The surface that the binder covered on its target, the enamine deaminase RidA from Halobacteria, comprised a helix rich in arginines and acidic residues, a loop bearing acidic, aromatic and proline side chains, and a short stretch of strand. The binder, a helical miniprotein of 79 residues, met it with its first two helices and the loop between them.

Target sequence: MVESNVSRRNEPGESQEDPGTDRSRPSSAGCRQRESTASTGAFGQRIGRSDLVFLEGILPAADGRVGDEPIERQTERCLDRLEEVLAGYGLGLEDLVRVRVAMTDLDAESRRQVDDAYAERFDCEFPPRTVEGVCELPGDARIQLEAIAADE

Starting binder: SKYLQQKYYGKYDYEMNEFKRNKGKLTGKEQAEQSHILYDIFEKLFKKIDEEKISLEEANKLIQKALDEFFEKLEKEVN

Predicted structure:
Amino acid sequence: MVESNVSRRNEPGESQEDPGTDRSRPSSAGCRQRESTASTGAFGQRIGRSDLVFLEGILPAADGRVGDEPIERQTERCLDRLEEVLAGYGLGLEDLVRVRVAMTDLDAESRRQVDDAYAERFDCEFPPRTVEGVCELPGDARIQLEAIAADE
Amino acid sequence: SKYLQQKYYGKYDYEMNEFKRNKGKLTGKEQAEQSHILYDIFEKLFKKIDEEKISLEEANKLIQKALDEFFEKLEKEVN
């Protein structure tokens, strides 16, 4: 079957990705989508035996404005809230497989502060992440995190 | 400008993900340290570009070269 045409998946979310890959063989550890399947533009993770949890954007404060707190503090708050939400699914920050960071300022100091807050919370590698600039965020927040986690 | 910052910090993020996948592992602390070095380099370049009114075409070349050199050095350090 060589014509790998994506349109045949019609998978609207219904698993068109059929079995071509399972773990009955000792090879891939479960979800090898990391891949090597490298492509650009259509980069994504193959859904397989793990449940995925897609979280809404997490802002630094749920019930008020963030005021003029430094972005490092705002990042810490986002990570605290993210951890709390993940705990509701029985997961922790180590289960994150991707984080999308939105920032209202992309200057080097803002990025340093975000990275410093991150380094305090991730013992091993950071999960894969992307960072984008946005015009503004609710409540005058300077950062928002949107995350995907894998349940095992 | 914001265009250049968004473009090249985005490329850095993408290439760091690729680096960790293909070239060498970094702890979060190590990645933050390396990122600070890259941010210092970019900050100086963006300032230079603005102050000297460097054209967009030349700015792209300067920034891309610095990014390539950064990862080349990083690869040597981790191997």
């Amino acid at each position: 079957m060589v014509e790998s045409n994506v349109s045949r998946r019609n998978e609207p979310g219904e698993s068109q990705e059929d079995p071509g890959t399972d773990r009955s063989r000792p090879s891939s550890a479960g979800c090898r989508q990391r891949e090597s399947t490298a492509s650009t533009g259509a980069f994504g993770q193959r859904i397989g035996r793990s449940d995925l949890v897609f979280l809404e954007g997490i802002l630094p404060a749920a019930d008020g404005r963030v005021g003029d707190e430094p972005i490092e503090r705002q990042t810490e708050r986002c990570l605290d809230r993210l951890e709390e939400v993940l705990a509701g699914y029985g997961l922790g920050l180590e289960d994150l497989v991707r984080v999308r960071v939105a920032m209202t300022d992309l200057d080097a100091e803002s990025r340093r502060q975000v990275d410093d807050a991150y380094a305090e919370r991730f013992d091993c590698e950071f999960p894969p992440r992307t960072v984008e600039g946005v015009c503004e965020l609710p409540g005058d927040a300077r950062i928002q995190l949107e995350a995907i986690a894998a349940d095992e | 400008s914001k265009y250049l910052q968004q473009k090249y910090y985005g490329k850095y993020d993408y290439e760091m993900n690729e680096f960790k996948r293909n070239k060498g592992k970094l702890t979060g602390k190590e990645q933050a340290e390396q990122s600070h070095i890259l941010y210092d380099i970019f900050e100086k370049l963006f300032k230079k570009i603005d102050e000297e009114k460097i054209s967009l075409e030349e700015a792209n070349k300067l920034i891309q070269k610095a990014l390539d050199e950064f990862f080349e050095k990083l690869e040597k350090e981790v191997n």

Each step applied one or two changes to the incumbent, the best binder up to that point. Every effect was inferred by comparing predicted complexes, so structures and outcomes alike were computed rather than measured.

In the first step, Q5F and Y9R left the design a far weaker predicted binder. Both lay in its first helix, where Gln5 had only grazed the target's Leu106 and Asp107, while Tyr9 had rested against the target's Arg111. The variant could not be placed reliably. An aromatic ring suits the flat face of an arginine, and a second positive charge there may have been repelled, although the paired changes could not be separated.

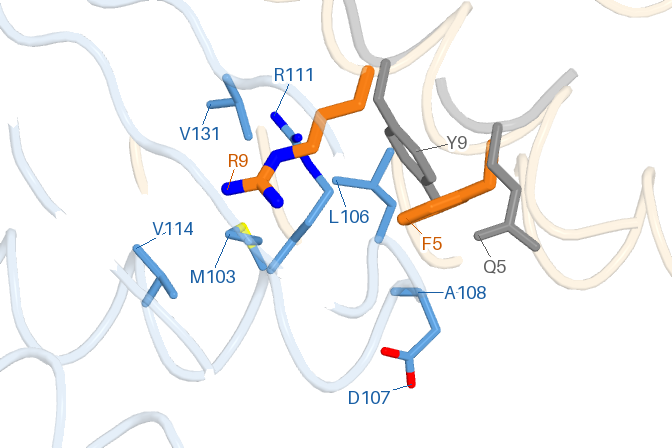
Y9R and Q5F laid onto the earlier pose, with old side chains gray, new ones orange, and target residues, including Leu106, Asp107 and Arg111, blue. These views use one predicted model apiece and draw its polar contacts as dashes; the text goes by what most predictions agree on, which may be fewer bonds.

The sequence containing R21L and G28K was predicted to bind the target far more loosely. Binder Arg21, in the first helix, had no lasting contact, but Gly28, at the start of the second, had shared a main-chain hydrogen bond with target Cys124. No dependable pose remained. Glycine lets backbones approach closely, and lysine may have crowded that approach.

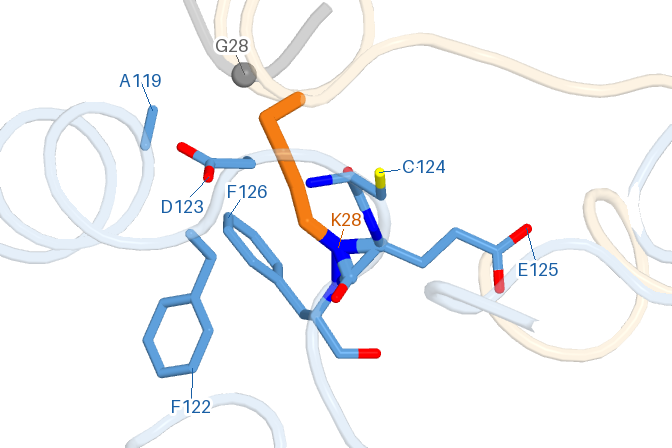
G28K beside target Ala119 and the loop from Phe122 to Phe126.

For Q5M, the computed binding outlook was likely neutral. The binder shifted, and methionine gave up the glutamine's faint touch on target Leu106 and Asp107, which suggested that this touch mattered little. The starting design remained the incumbent.

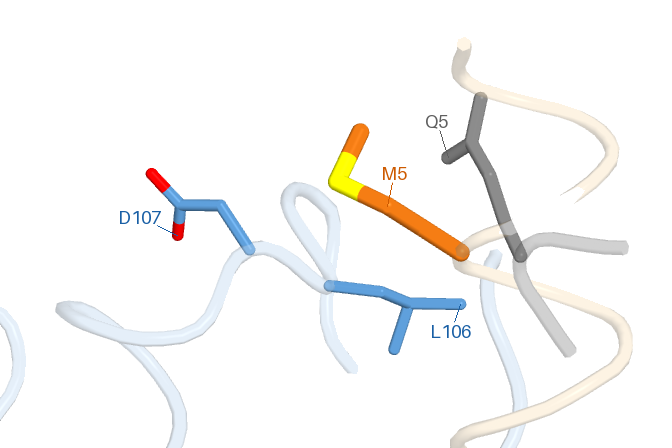
Q5M with target Leu106 and Asp107.

In the model, K25S appeared to leave the binder no better or worse at binding. Lys25, in its connecting loop, had formed a salt bridge with target Glu125, whereas serine simply lay against that residue in a shifted pose. The charge pair seemed dispensable, as exposed ones often are, but the change was not kept.

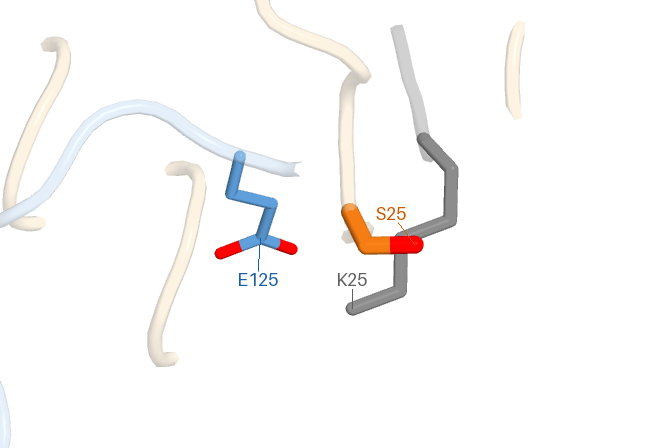
K25S with target Glu125.

Between the incumbent and the variant with E15Q and G28A, neither was the better predicted binder, and the incumbent stayed. Binder position 15, in the first helix, made no regular contact in either form. Ala28 preserved the main-chain bond to target Cys124 and nestled against target Ala119, Phe122 and Phe126, while binder Arg21 reached target Phe43. There was apparently room for a methyl group, though no net gain came with it.

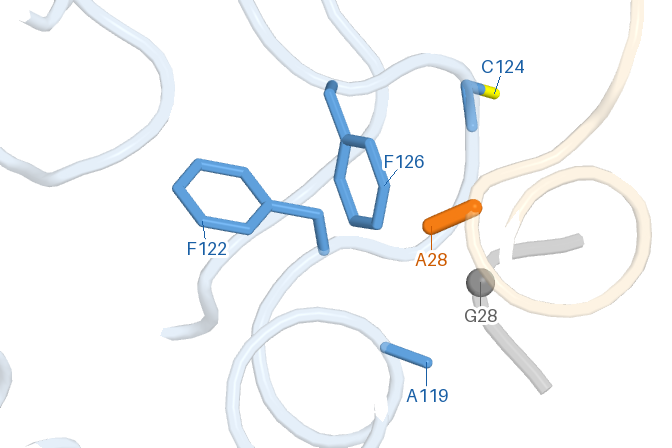
G28A among target Ala119, Phe122, Cys124 and Phe126.

Y9Q and S35K together left a far weaker binder in the prediction, with no trustworthy pose. The first removed the ring that lay on target Arg111. The second put a long cation in the binder's second helix, where serine had just brushed target Asp115. Lost packing, crowding or both could have been responsible.

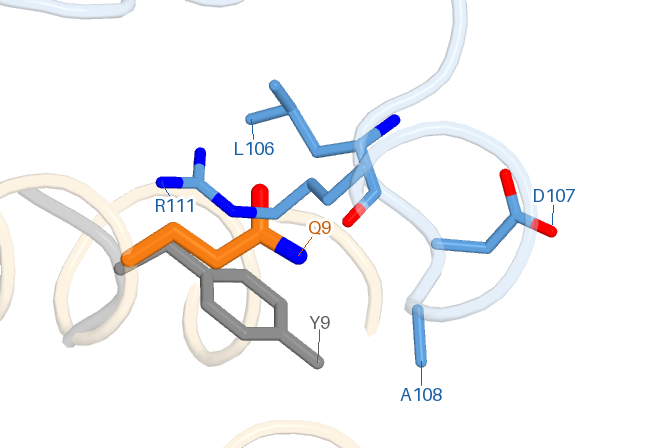
Y9Q laid onto the earlier pose, with target Leu106, Asp107, Ala108 and Arg111.

The sequence carrying K2S and D40Q bound more loosely in the model. Binder Lys2 had made no consistent contact, whereas Asp40, in the second helix, had formed a salt bridge with target Arg112. The variant's position was uncertain, but neutralizing that arginine's partner seemed the likelier cause.

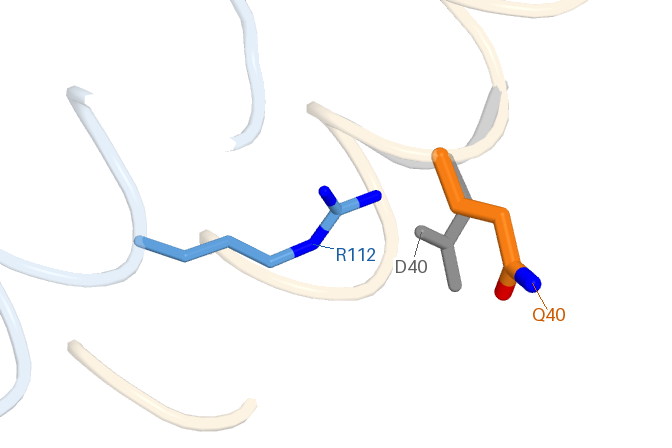
D40Q laid onto the earlier pose, with target Arg112.

With N17L and Y39E, the predicted outlook for binding was strongly negative. On the binder's first helix, Asn17 had touched target Pro128 and hydrogen-bonded to the backbone of Arg129. On its second, Tyr39 had lain among target Ala108, Arg111, Arg112 and Asp115, hydrogen-bonding to Arg111 and Asp115. No reliable complex emerged. Leucine's side chain cannot form hydrogen bonds, and glutamate offered a negative charge near an aspartate in place of a broad ring, so either change might have done the harm.

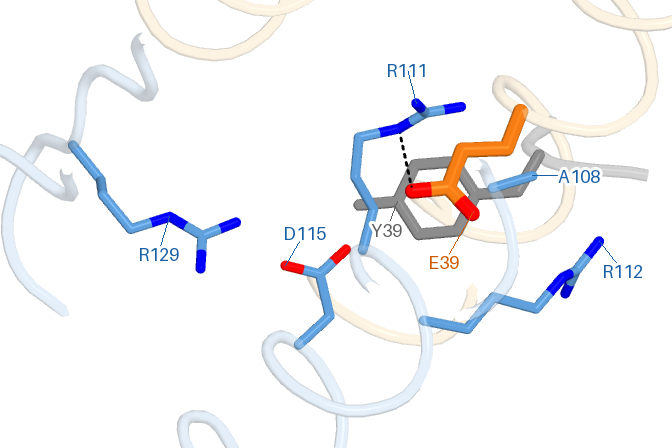
Y39E with target Ala108, Arg111, Arg112, Asp115 and Arg129.

As modelled, N17H with R21K seemed to make binding neither better nor worse, and the pair was set aside. Histidine still touched target Pro128 but lacked the bond to Arg129's backbone, and binder position 21 stayed unengaged. As the pose moved, binder Asp13 gained a salt bridge to target Arg129, binder Lys20 switched from the backbone of target Phe126 to that of Cys124, and binder Gly28 from Cys124 to Asp123. These exchanges may have offset the loss.

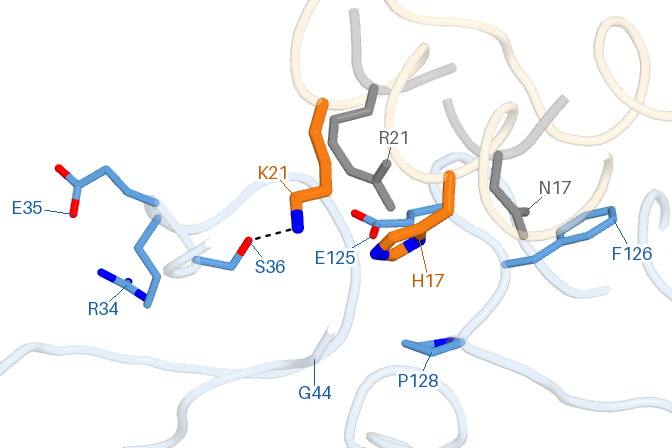
N17H and R21K with target residues including Glu125, Phe126 and Pro128.

Of the incumbent and the variant bearing Y14E and R21K, the better predicted binder was the variant, which became the new incumbent. Tyr14, in the binder's first helix, had scarcely reached target Thr40, and neither Glu14 nor Lys21 held a steady contact. The pose shifted, but the contacts did not explain the gain.

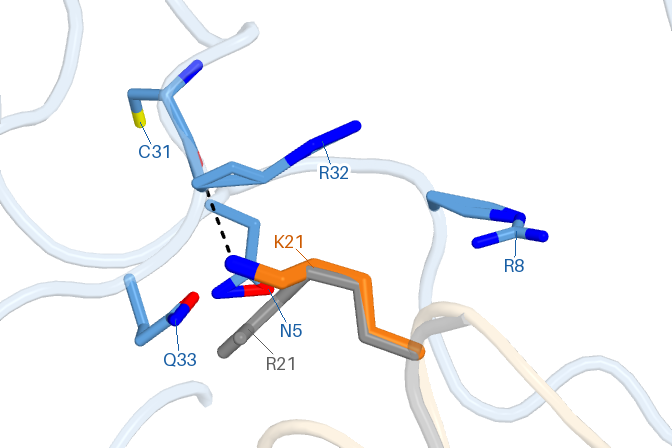
R21K, with the old binder laid onto the new pose, near target Cys31, Arg32 and Gln33.

E43I left an equally good binder by prediction and was not retained. In the binder's second helix, isoleucine kept the glutamate's contact with target Ala108 but lost its salt bridge to Arg112. In the altered pose, binder Tyr39 also lost its hydrogen bond to target Arg111 and its packing on Asp115. The bridge was perhaps expendable because binder Asp40 served the same arginine.

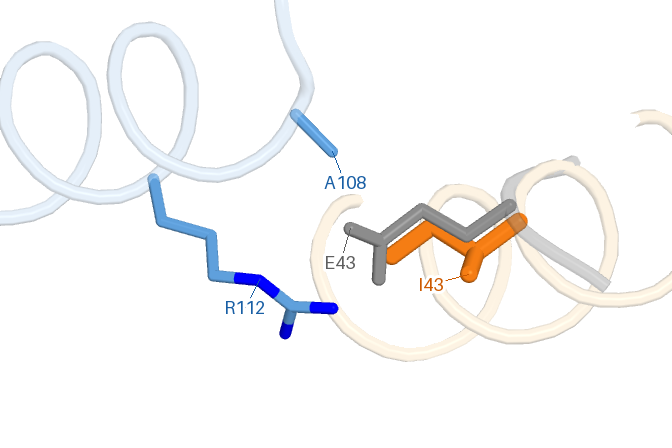
E43I with target Ala108 and Arg112.

The sequence containing Y12F and S35N was computed to bind more tightly, and both changes were carried forward. Binder position 12, in the first helix, had no stable contact before or after. Asn35, however, packed against target Asp115 and hydrogen-bonded to it, where serine had hardly reached. The longer neutral donor was a plausible, though not isolated, source of the gain. The accompanying shift cost binder Tyr9 a contact with target Ala108, and binder Asp13 one with target Val131.

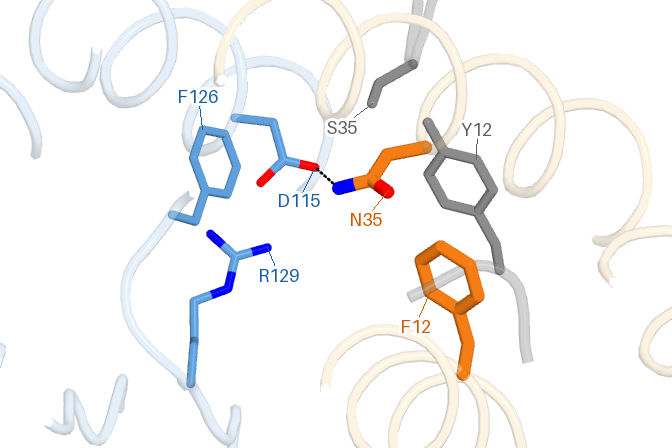
S35N and Y12F with target Asp115, Phe126 and Arg129.

For G28I with Y39Q, the modelled binding outlook was strongly negative, and the binder found no convincing position. Branched isoleucine may have obstructed the main-chain approach to target Cys124 that glycine and alanine had allowed. Glutamine removed the tyrosine that had lain on target Arg111 and Arg112 and hydrogen-bonded to Asp115. The damage could not be divided between the two.

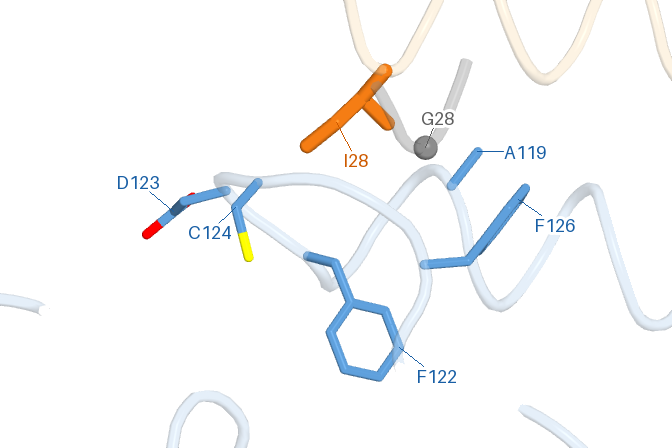
G28I with target Ala119, Phe122, Asp123, Cys124 and Phe126.

In the model, Q5R and Q31Y appeared to leave the binder worse at binding. Its Arg5 just skimmed target Leu106, where glutamine by then had no steady partner, and Tyr31, in the second helix, lay on target Phe126 as Gln31 had. Binder Tyr9 gained contacts with target Ala108 and Arg111, and binder Asp13 with Arg129. Losses elsewhere may have outweighed these: the salt bridges from binder Lys29 to target Glu120 and from binder Glu43 to target Arg112 disappeared, as did the packing of binder Asn35 on Asp115.

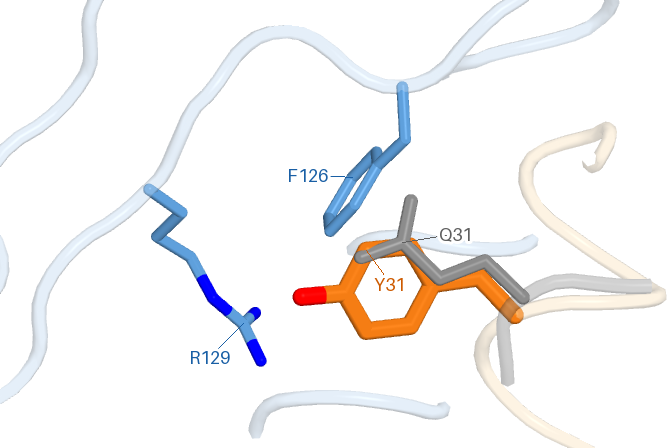
Q31Y with target Phe126 and Arg129.

Between the incumbent and the K20N variant, the better predicted binder was by far the variant, which took its place. Lys20, late in the binder's first helix, had hydrogen-bonded to the backbone of target Phe126; asparagine instead lay against Glu125. The binder resettled, its Lys23 packing on target Glu125 and bonding to that residue's backbone, while the backbone of its Gly24 also bonded to Glu125. Binder Gly28 lost its bond to target Cys124, and Asn35 its packing on target Asp115. The shorter side chain probably allowed the binder's loop to close around the glutamate.

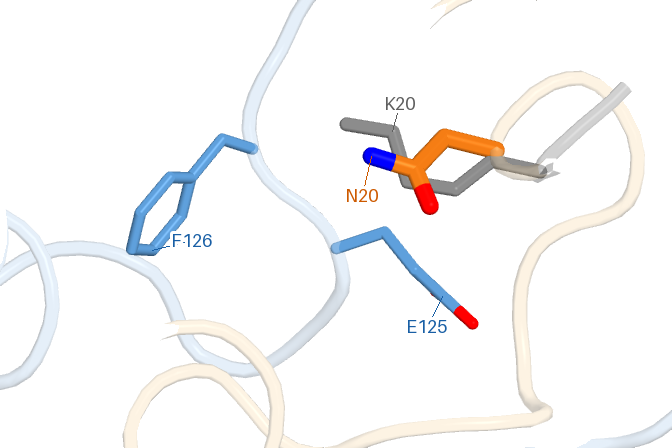
K20N, with the old binder laid onto the new pose, beside target Glu125 and Phe126.

E43D and N60E left the predicted binding about as good as before, and neither was adopted. The binder's shorter Asp43 touched target Ala108 but no longer bridged to Arg112, echoing the isoleucine result. Position 60, in the third helix, had no steady contact either way. With a shift in pose, binder Asn17 met target Phe43, and binder Lys21 bonded to the backbone of target Gly44, without net benefit.

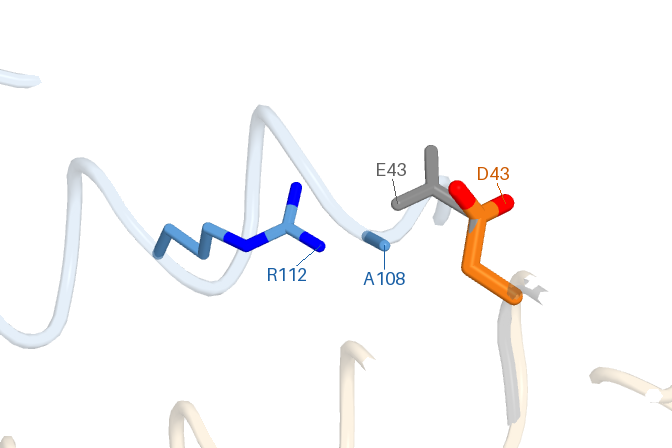
E43D, with the old binder laid onto the new pose, beside target Ala108 and Arg112.

The sequence with Y9Q and T27N was expected to bind far more loosely. Binder Gln9 traded the ring's packing on target Arg111 for a hydrogen bond to it and a contact with Val131, while position 27, in the binder's loop, still only skirted the target's loop. The pose moved, giving binder Gln6 and Asp13 new contacts between target Thr130 and Gly133. However, Asp13 lost its salt bridge to target Arg111, and binder Lys23 let go of target Glu125. As in the other losses of Tyr9, a second change was present, but the recurring pattern pointed to the ring.

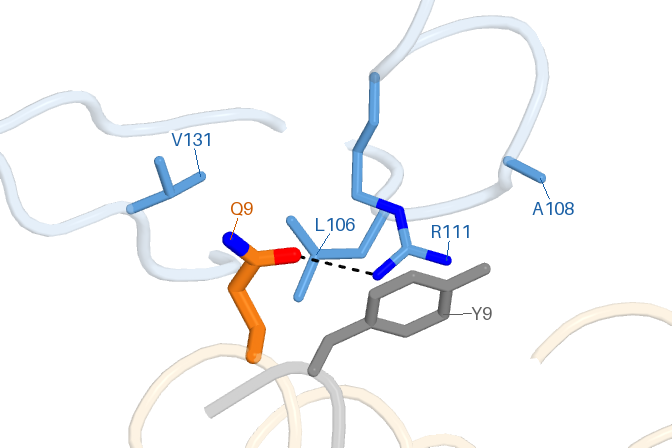
Y9Q with target Leu106, Ala108, Arg111 and Val131.

The best design overall thus carried Y12F, Y14E, K20N, R21K and S35N. It was predicted to bind far better than the starting design, with a confidently modelled interface.

Final binder: SKYLQQKYYGKFDEEMNEFNKNKGKLTGKEQAEQNHILYDIFEKLFKKIDEEKISLEEANKLIQKALDEFFEKLEKEVN

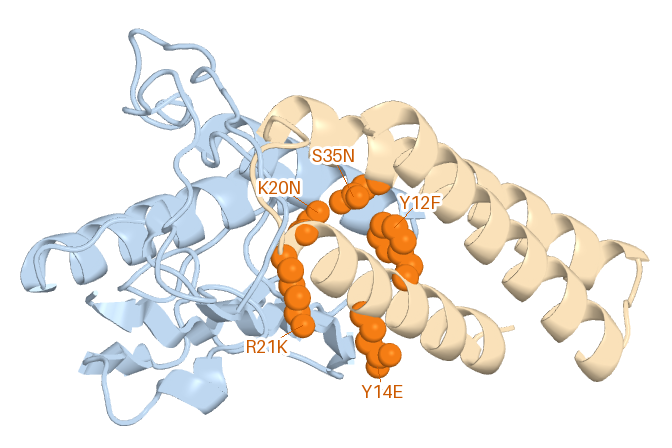
The whole final complex, with the target pale blue, the binder pale orange and the side chains that differ from the start as orange spheres.

Along the target's charged helix, the predictions favored aromatic rings backed by acids: binder Tyr9 and Asp13 against target Arg111, and binder Tyr39 and Asp40 against target Arg112. The target's acids were met by hydrogen-bonding or basic side chains, with binder Asn35 and Tyr39 at Asp115, His36 at Asp116 and Lys29 at Glu120. Along the target's loop and strand, the clearest preference was for a short, neutral asparagine at binder position 20, with binder residues 23 to 26 gathered around target Glu125, largely through backbone hydrogen bonds. Binder Gln31 and Asn17 covered target Phe126 and Pro128.

The models tolerated methionine at binder position 5, histidine at 17, alanine at 28 and the loss of the salt bridges at 25 and 43. They disfavored variants that lost either interface tyrosine, placed a bulky residue at 28, put lysine at 35, neutralized Asp40 or combined Arg5 with Tyr31, although each of these cautions rested on paired changes.